User: The target is RNA 2',3'-cyclic phosphodiesterase from Bacillaceae: MNEQHYFLSVPVSAEIKELYSKHLADLKKQYPFKQWPHPEDLHITLVFLGAVSTKKRQELIEQINQTLNSSGLSSFTLRIGGLNTFGNERSPRILWADVQGNLEKLHKLQREINGVCQNLDLRTDNRPYRPHMTIAKKWVGQMEFLLSDDPFTESFVEWDIPYFQLIEIHPKQSPKYKEIQRFNLGGE

The starting binder is a nanobody, numbered sequentially along its chain: QVKLEESGGGLVQAGGSLRLSCAASGSIFRIEDIGWFRQAPGKEREFVADIDLFFGITYYADSVKGRFTIYRDNYKNTVYLQMNSLKPEDTAVYYCNASGPTGVYEYWGQGTQVTVSS

Advisor: Every structure and binding outcome discussed here is a computational prediction, not a measurement.

User: What's the verdict on P101L in the binder's CDR3?

Advisor: Strongly unfavourable, with much weaker predicted binding. P101 rests against the target's F48, and with leucine there the nanobody has no reliably modelled position on the target. Proline is compact and restricts the backbone, so it may both shape the loop and fit a space that leucine cannot. The starting design remains the parent.

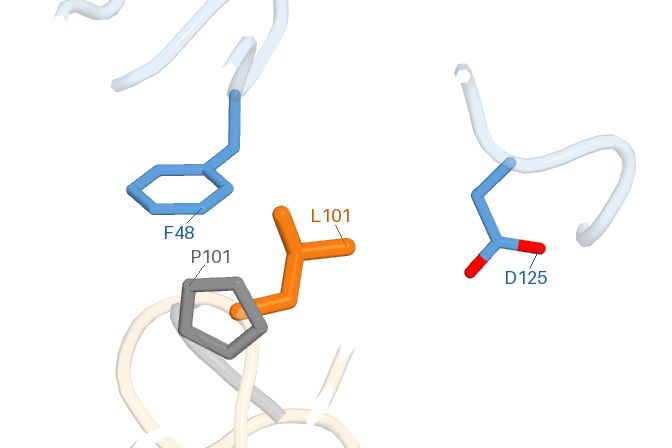
P101L is shown with the old side chain in gray, the new one in orange, and target residues F48 and D125 in blue. Each close-up shows one of several predicted models, with close polar atoms joined by dashes; the text counts only contacts that most of the models share.

User: Rate D33E, in CDR1, as positive, negative, or null for predicted affinity.

Advisor: Positive, most likely. D33 forms a salt bridge with the target's K138, while E33 pairs with K137 as well. Glutamate keeps the negative charge and adds a methylene, which probably gives it the reach to serve both lysines. The gain comes despite binder F47 losing contact with target V140, and binder E106 with target G87. This variant becomes the parent.

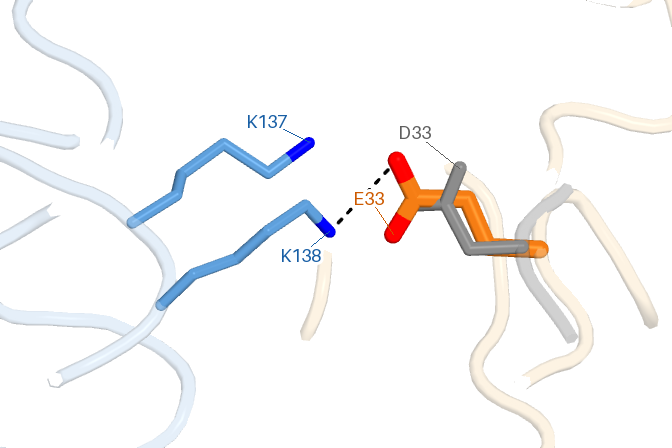
D33E is shown with target residues K137 and K138.

User: What does S99P, in CDR3, do to the binder's affinity for the target?

Advisor: It is predicted to lower it sharply. S99 lies against the target's R93, whereas the proline variant yields no trustworthy model of the complex. Proline removes a backbone NH and limits rotation, which may distort the start of CDR3. The parent keeps S99.

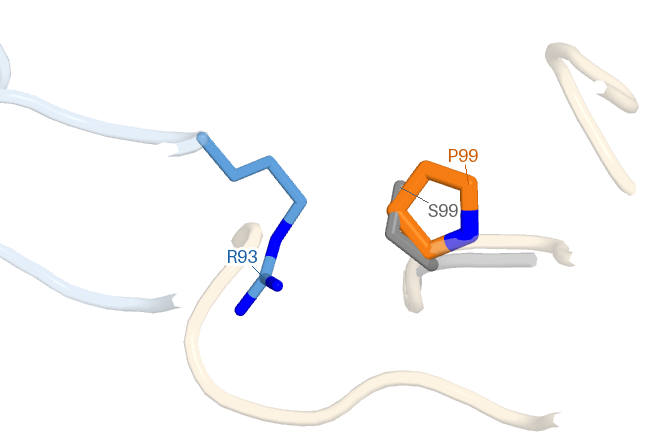
S99P is shown beside target R93.

User: Does the binder bind the target better with S99D, T102Q and V104W together in CDR3?

Advisor: No, it is predicted to bind worse. D99 keeps serine's contact with target R93 and adds salt bridges to R93 and K138. Q102 still touches target T45 and reaches H43 and F48, but loses threonine's backbone hydrogen bond to H132. Where V104 sits against target F86 and R130, W104 leaves F86, lies along Y129, R130 and H132, and makes a backbone hydrogen bond to R127.

The whole nanobody shifts, and its F54 comes away from target F48. The larger side chains may force a poorer fit, though no single substitution can be blamed. None is kept.

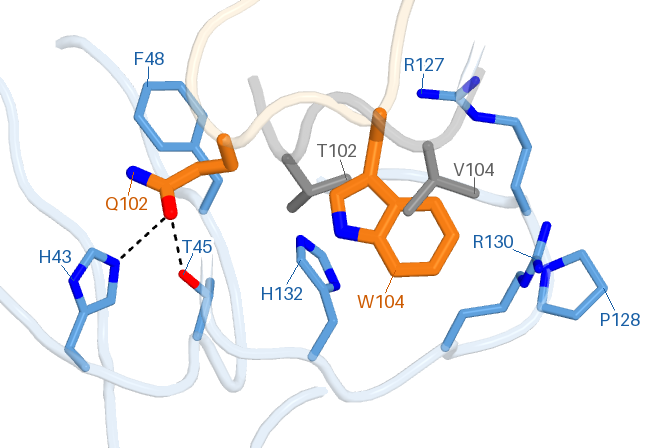
V104W and T102Q are shown among target residues H43, T45, F48, R127, P128, R130 and H132.

User: What's the verdict on F55M with Y59Q, both in CDR2?

Advisor: Very unfavourable: predicted binding is far weaker. In the parent, F55 nestles against the target's H5, I169 and P171, and Y59 lies on Q35 and K138. The variant has no dependable placement. Flexible chains probably cannot replace the broad, rigid faces of these rings, although either substitution could account for most of the loss. Both aromatics stay.

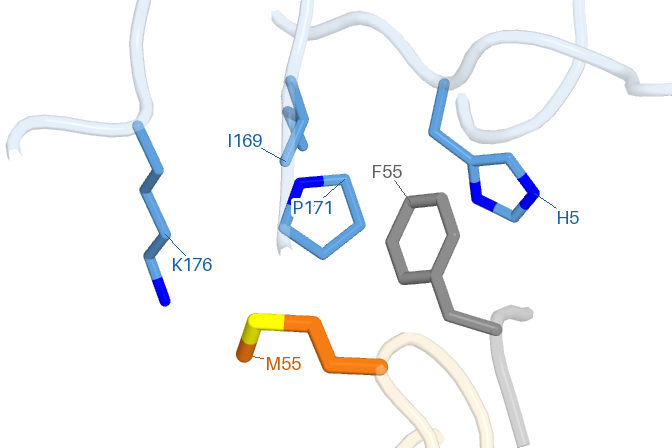
F55M is shown with target residues H5, I169, P171 and K176.

User: Rate F29T in CDR1 plus P101Y in CDR3 as positive, negative, or null for predicted affinity.

Advisor: Strongly negative, most likely. T29 trades phenylalanine's packing against target R123 for a backbone hydrogen bond to it. Y101 touches target F48, as proline does, but the surrounding loop loosens: binder T102 leaves target T45, and binder Y105 and Y107 lose their hydrogen bonds to target P128 and R127. Taken with P101L, this suggests that proline holds CDR3 in shape, though F29T may contribute. The parent is unchanged.

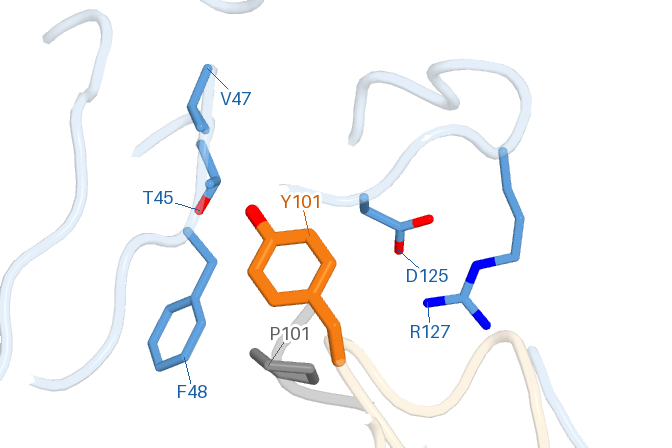
P101Y is shown with target residues T45, V47, F48, D125 and R127.

User: What do E33Y in CDR1 and T102N in CDR3 do to affinity?

Advisor: They lower it, according to the prediction. Y33 leans on target K138 but lacks the charge for glutamate's salt bridges to K137 and K138. N102 preserves the backbone hydrogen bond to target H132 but loses the contact with T45, perhaps for want of threonine's methyl group. Either loss could matter, and neither substitution is carried forward.

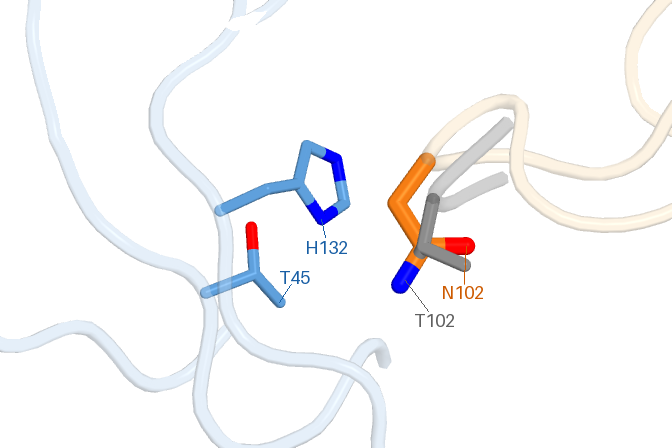
T102N is shown with target residues T45 and H132.

User: Does the binder bind better with V104I alone, in CDR3?

Advisor: No, the modelled binding is worse. Isoleucine retains valine's contacts with target F86 and R130 and adds H132, but binder T102 comes off target T45. The space seems tight enough that even an extra carbon disturbs the neighbouring part of the loop. The parent keeps valine.

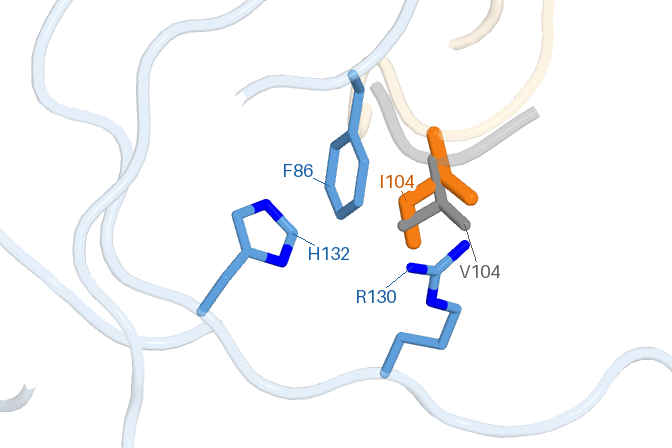
V104I is shown with target residues F86, R130 and H132.

User: What's the verdict on E106W, in CDR3?

Advisor: Unfavourable, with a large predicted loss of binding. E106 lies against target R93 and forms a salt bridge with it, while the tryptophan variant settles into no credible binding arrangement. Losing the charge, introducing a bulky ring, or both could be responsible. E106 stays.

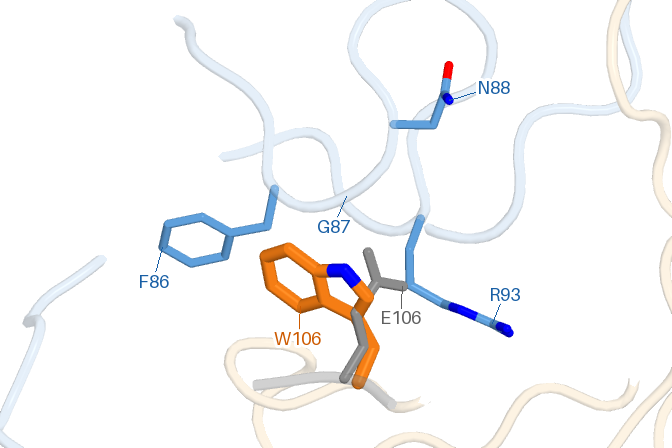
E106W is shown with target residues F86, G87, N88 and R93.

User: How would you rate F29Y, in CDR1, for predicted affinity: positive, negative, or null?

Advisor: Positive, most likely. Both rings rest against target R123, so the contacts do not explain the gain. Tyrosine's hydroxyl may be more comfortable beside this polar loop, but it makes no new hydrogen bond to the target. Y29 joins E33 in the parent.

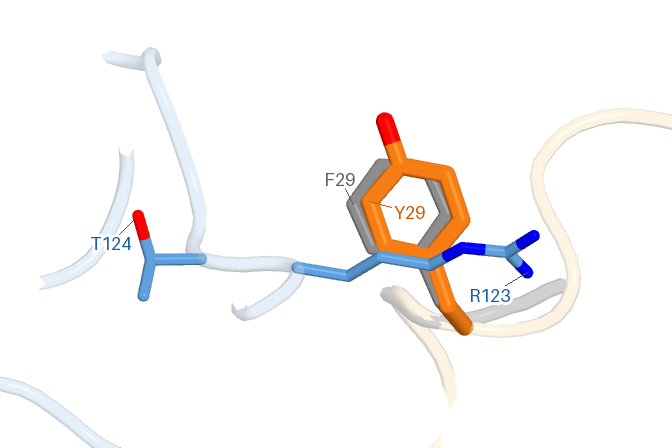
F29Y is shown beside target residues R123 and T124.

User: What does F54H, in CDR2, do to affinity?

Advisor: It lowers the predicted affinity. Histidine keeps phenylalanine's contacts with target H5 and F48 and adds a hydrogen bond to H5. Meanwhile, binder F47 exchanges its contact with target K138 for one with V140. The site probably prefers a hydrophobic ring, as a hydrogen bond may not repay the cost of taking a polar group out of water. F54 is retained.

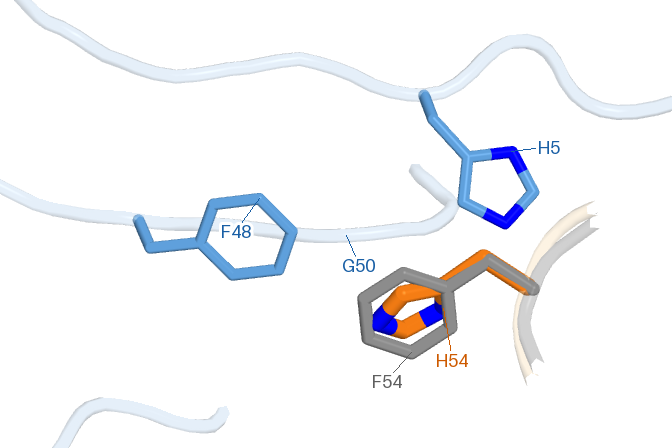
F54H is shown with target residues H5, F48 and G50.

User: Does the binder bind better with R30I in CDR1 plus G100T and V104A in CDR3?

Advisor: Yes, it is expected to bind better. R30 places a positive charge against the target's positive R127, whereas I30 is neutral and touches target D125. G100 has no stable contact, and T100 only grazes target D125 and R127. A104 maintains valine's contacts with target F86 and R130, and binder Y105 now also lies against R130.

Less charge repulsion and less crowding are both plausible reasons, but their contributions cannot be separated. All three substitutions enter the parent.

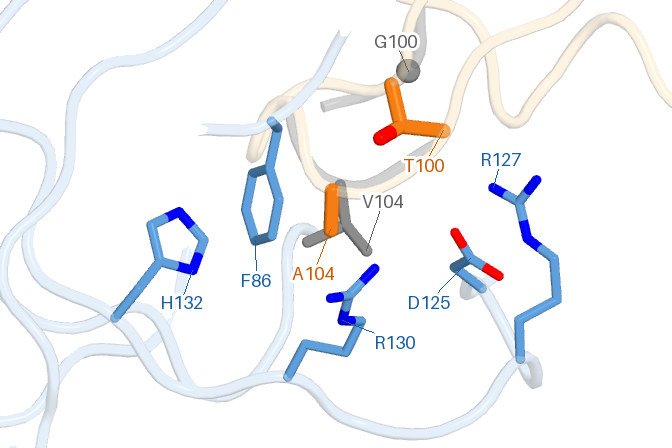
V104A and G100T are shown with target residues F86, D125, R127, R130 and H132.

User: What's the verdict on T100Q, in CDR3?

Advisor: Unfavourable, with weaker computed binding. Glutamine hydrogen-bonds to target D125 and R127, which threonine merely brushes. CDR1 also rearranges: binder Y29 moves from target R123 to D125 and R127, and binder I30 from target D125 to F48. The longer side chain may win its hydrogen bonds at the expense of CDR1's fit. T100 stays.

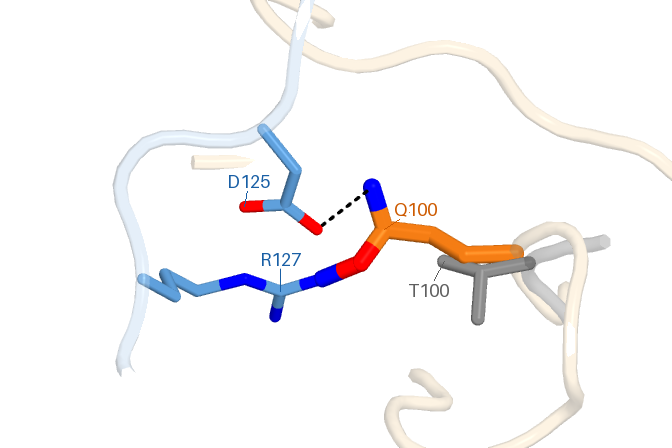
T100Q is shown with target residues D125 and R127.

User: Rate D50V, in CDR2, as positive, negative, or null for predicted affinity.

Advisor: Null, most likely. Valine still touches target K138 but gives up aspartate's salt bridge to it. That bridge appears dispensable, perhaps because binder E33 already offers the lysine a negative partner. With nothing gained, the parent keeps D50.

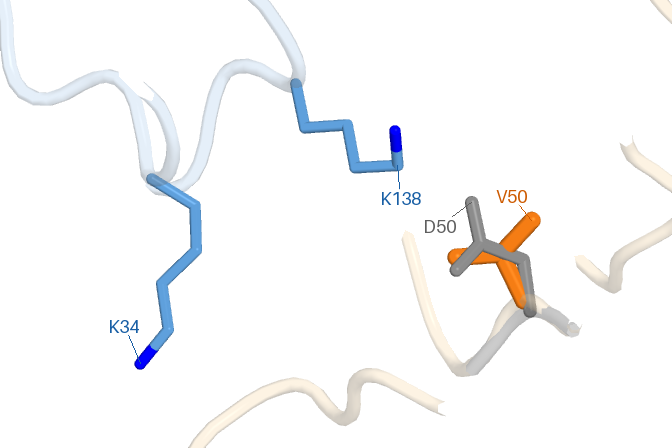
D50V is shown with target residues K34 and K138.

User: What do S99A and E106D, both in CDR3, do to affinity?

Advisor: Nothing meaningful; predicted affinity holds steady. A99 touches target R93 as serine does. The shorter D106 loses glutamate's packing and salt bridge with R93 and only skims target G87, and binder G103 loses its backbone hydrogen bond to R93. That arginine instead forms salt bridges with binder E33 and D50 and a hydrogen bond with binder N97, which may compensate. Neither substitution is adopted.

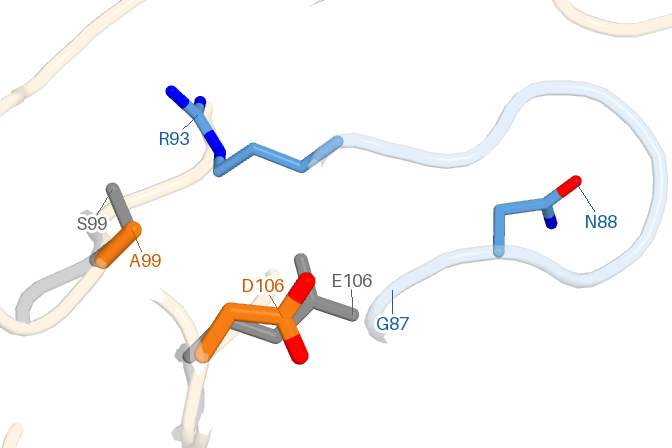
E106D and S99A are shown with target residues G87, N88 and R93.

User: Does the binder bind better with Y29F, restoring the original CDR1 residue?

Advisor: No, it is predicted to bind about the same. Either ring lies against target R123. Tyrosine's earlier advantage does not show in this parent, so the hydroxyl's value may depend on the surrounding residues. Y29 remains.

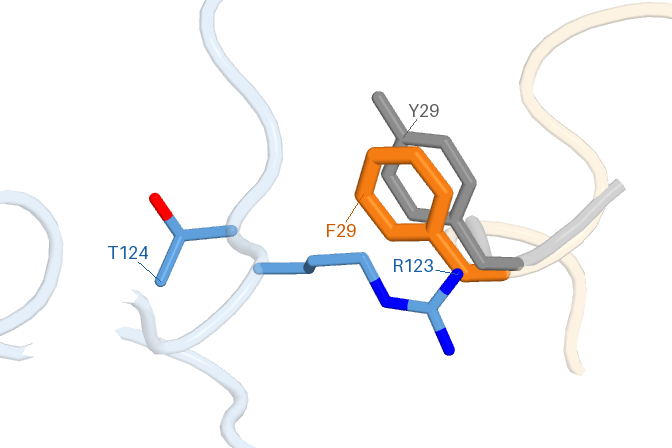
Y29F is shown beside target residues R123 and T124.

User: What's the verdict on I28T with E32G, both in CDR1?

Advisor: Favourable: predicted binding improves. Position 28 has no lasting contact with the target before or after, and G32 gives up glutamate's salt bridge to target K137. Binder Y29 switches from packing against target R123 to a backbone hydrogen bond with it, binder I30 leaves target D125, and binder F54 gains contact with target G50.

These exchanges do not clearly explain the gain. Glycine may let CDR1 settle differently, but its effect cannot be separated from that of I28T. Both are kept.

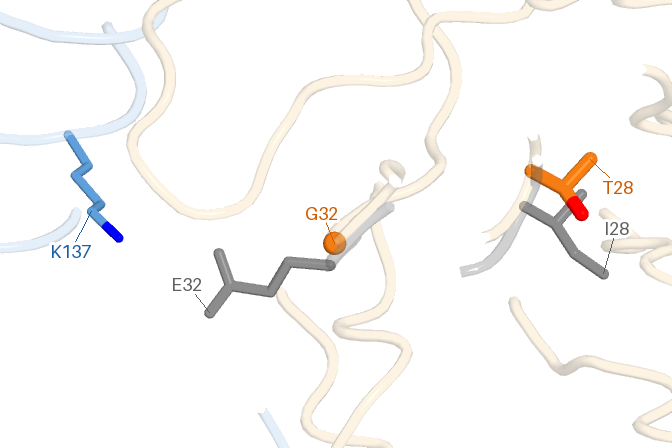
E32G and I28T are shown with target K137.

User: Which design comes out best overall?

Advisor: The one carrying I28T, F29Y, R30I, E32G, D33E, G100T and V104A. It is predicted to bind far better than the starting nanobody, and its interface is modelled with confidence.

Its sequence is: QVKLEESGGGLVQAGGSLRLSCAASGSTYIIGEIGWFRQAPGKEREFVADIDLFFGITYYADSVKGRFTIYRDNYKNTVYLQMNSLKPEDTAVYYCNASTPTGAYEYWGQGTQVTVSS

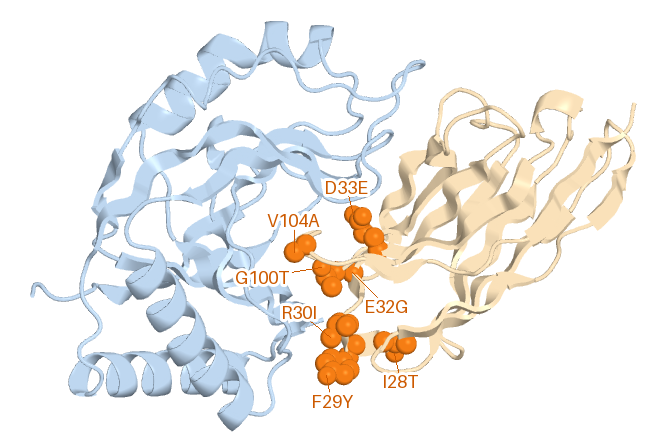
The final complex is shown with the target in pale blue, the binder in pale orange, and side chains that differ from the start as orange spheres.

User: What does this target want from a binder?

Advisor: The predictions favour a compact CDR3, with proline at 101 against target F48, threonine at 102 by T45 and H132, and a small side chain at 104 against F86 and R130. Binder Y105 and Y107 engage the target loop around R127, though neither is varied here.

They also favour acidic partners for the target's basic residues, especially glutamate at 33 near K137 and K138. Target R93 pairs with binder E106, although other acids seem able to stand in, and the charge at binder position 50 appears optional.

In CDR2, the preferred designs keep aromatic rings: F54 against target H5 and F48, F55 against H5, I169 and P171, and Y59 by Q35 and K138. In CDR1, they have an aromatic at 29 near target R123 and, as part of a combined change, an uncharged residue at 30 beside target R127.

The predictions argue against proline at 99, a polar ring at 54, glutamine at 100, and added bulk at 101, 104 or 106. They also discourage pursuing new hydrogen bonds or salt bridges at the cost of the existing fit.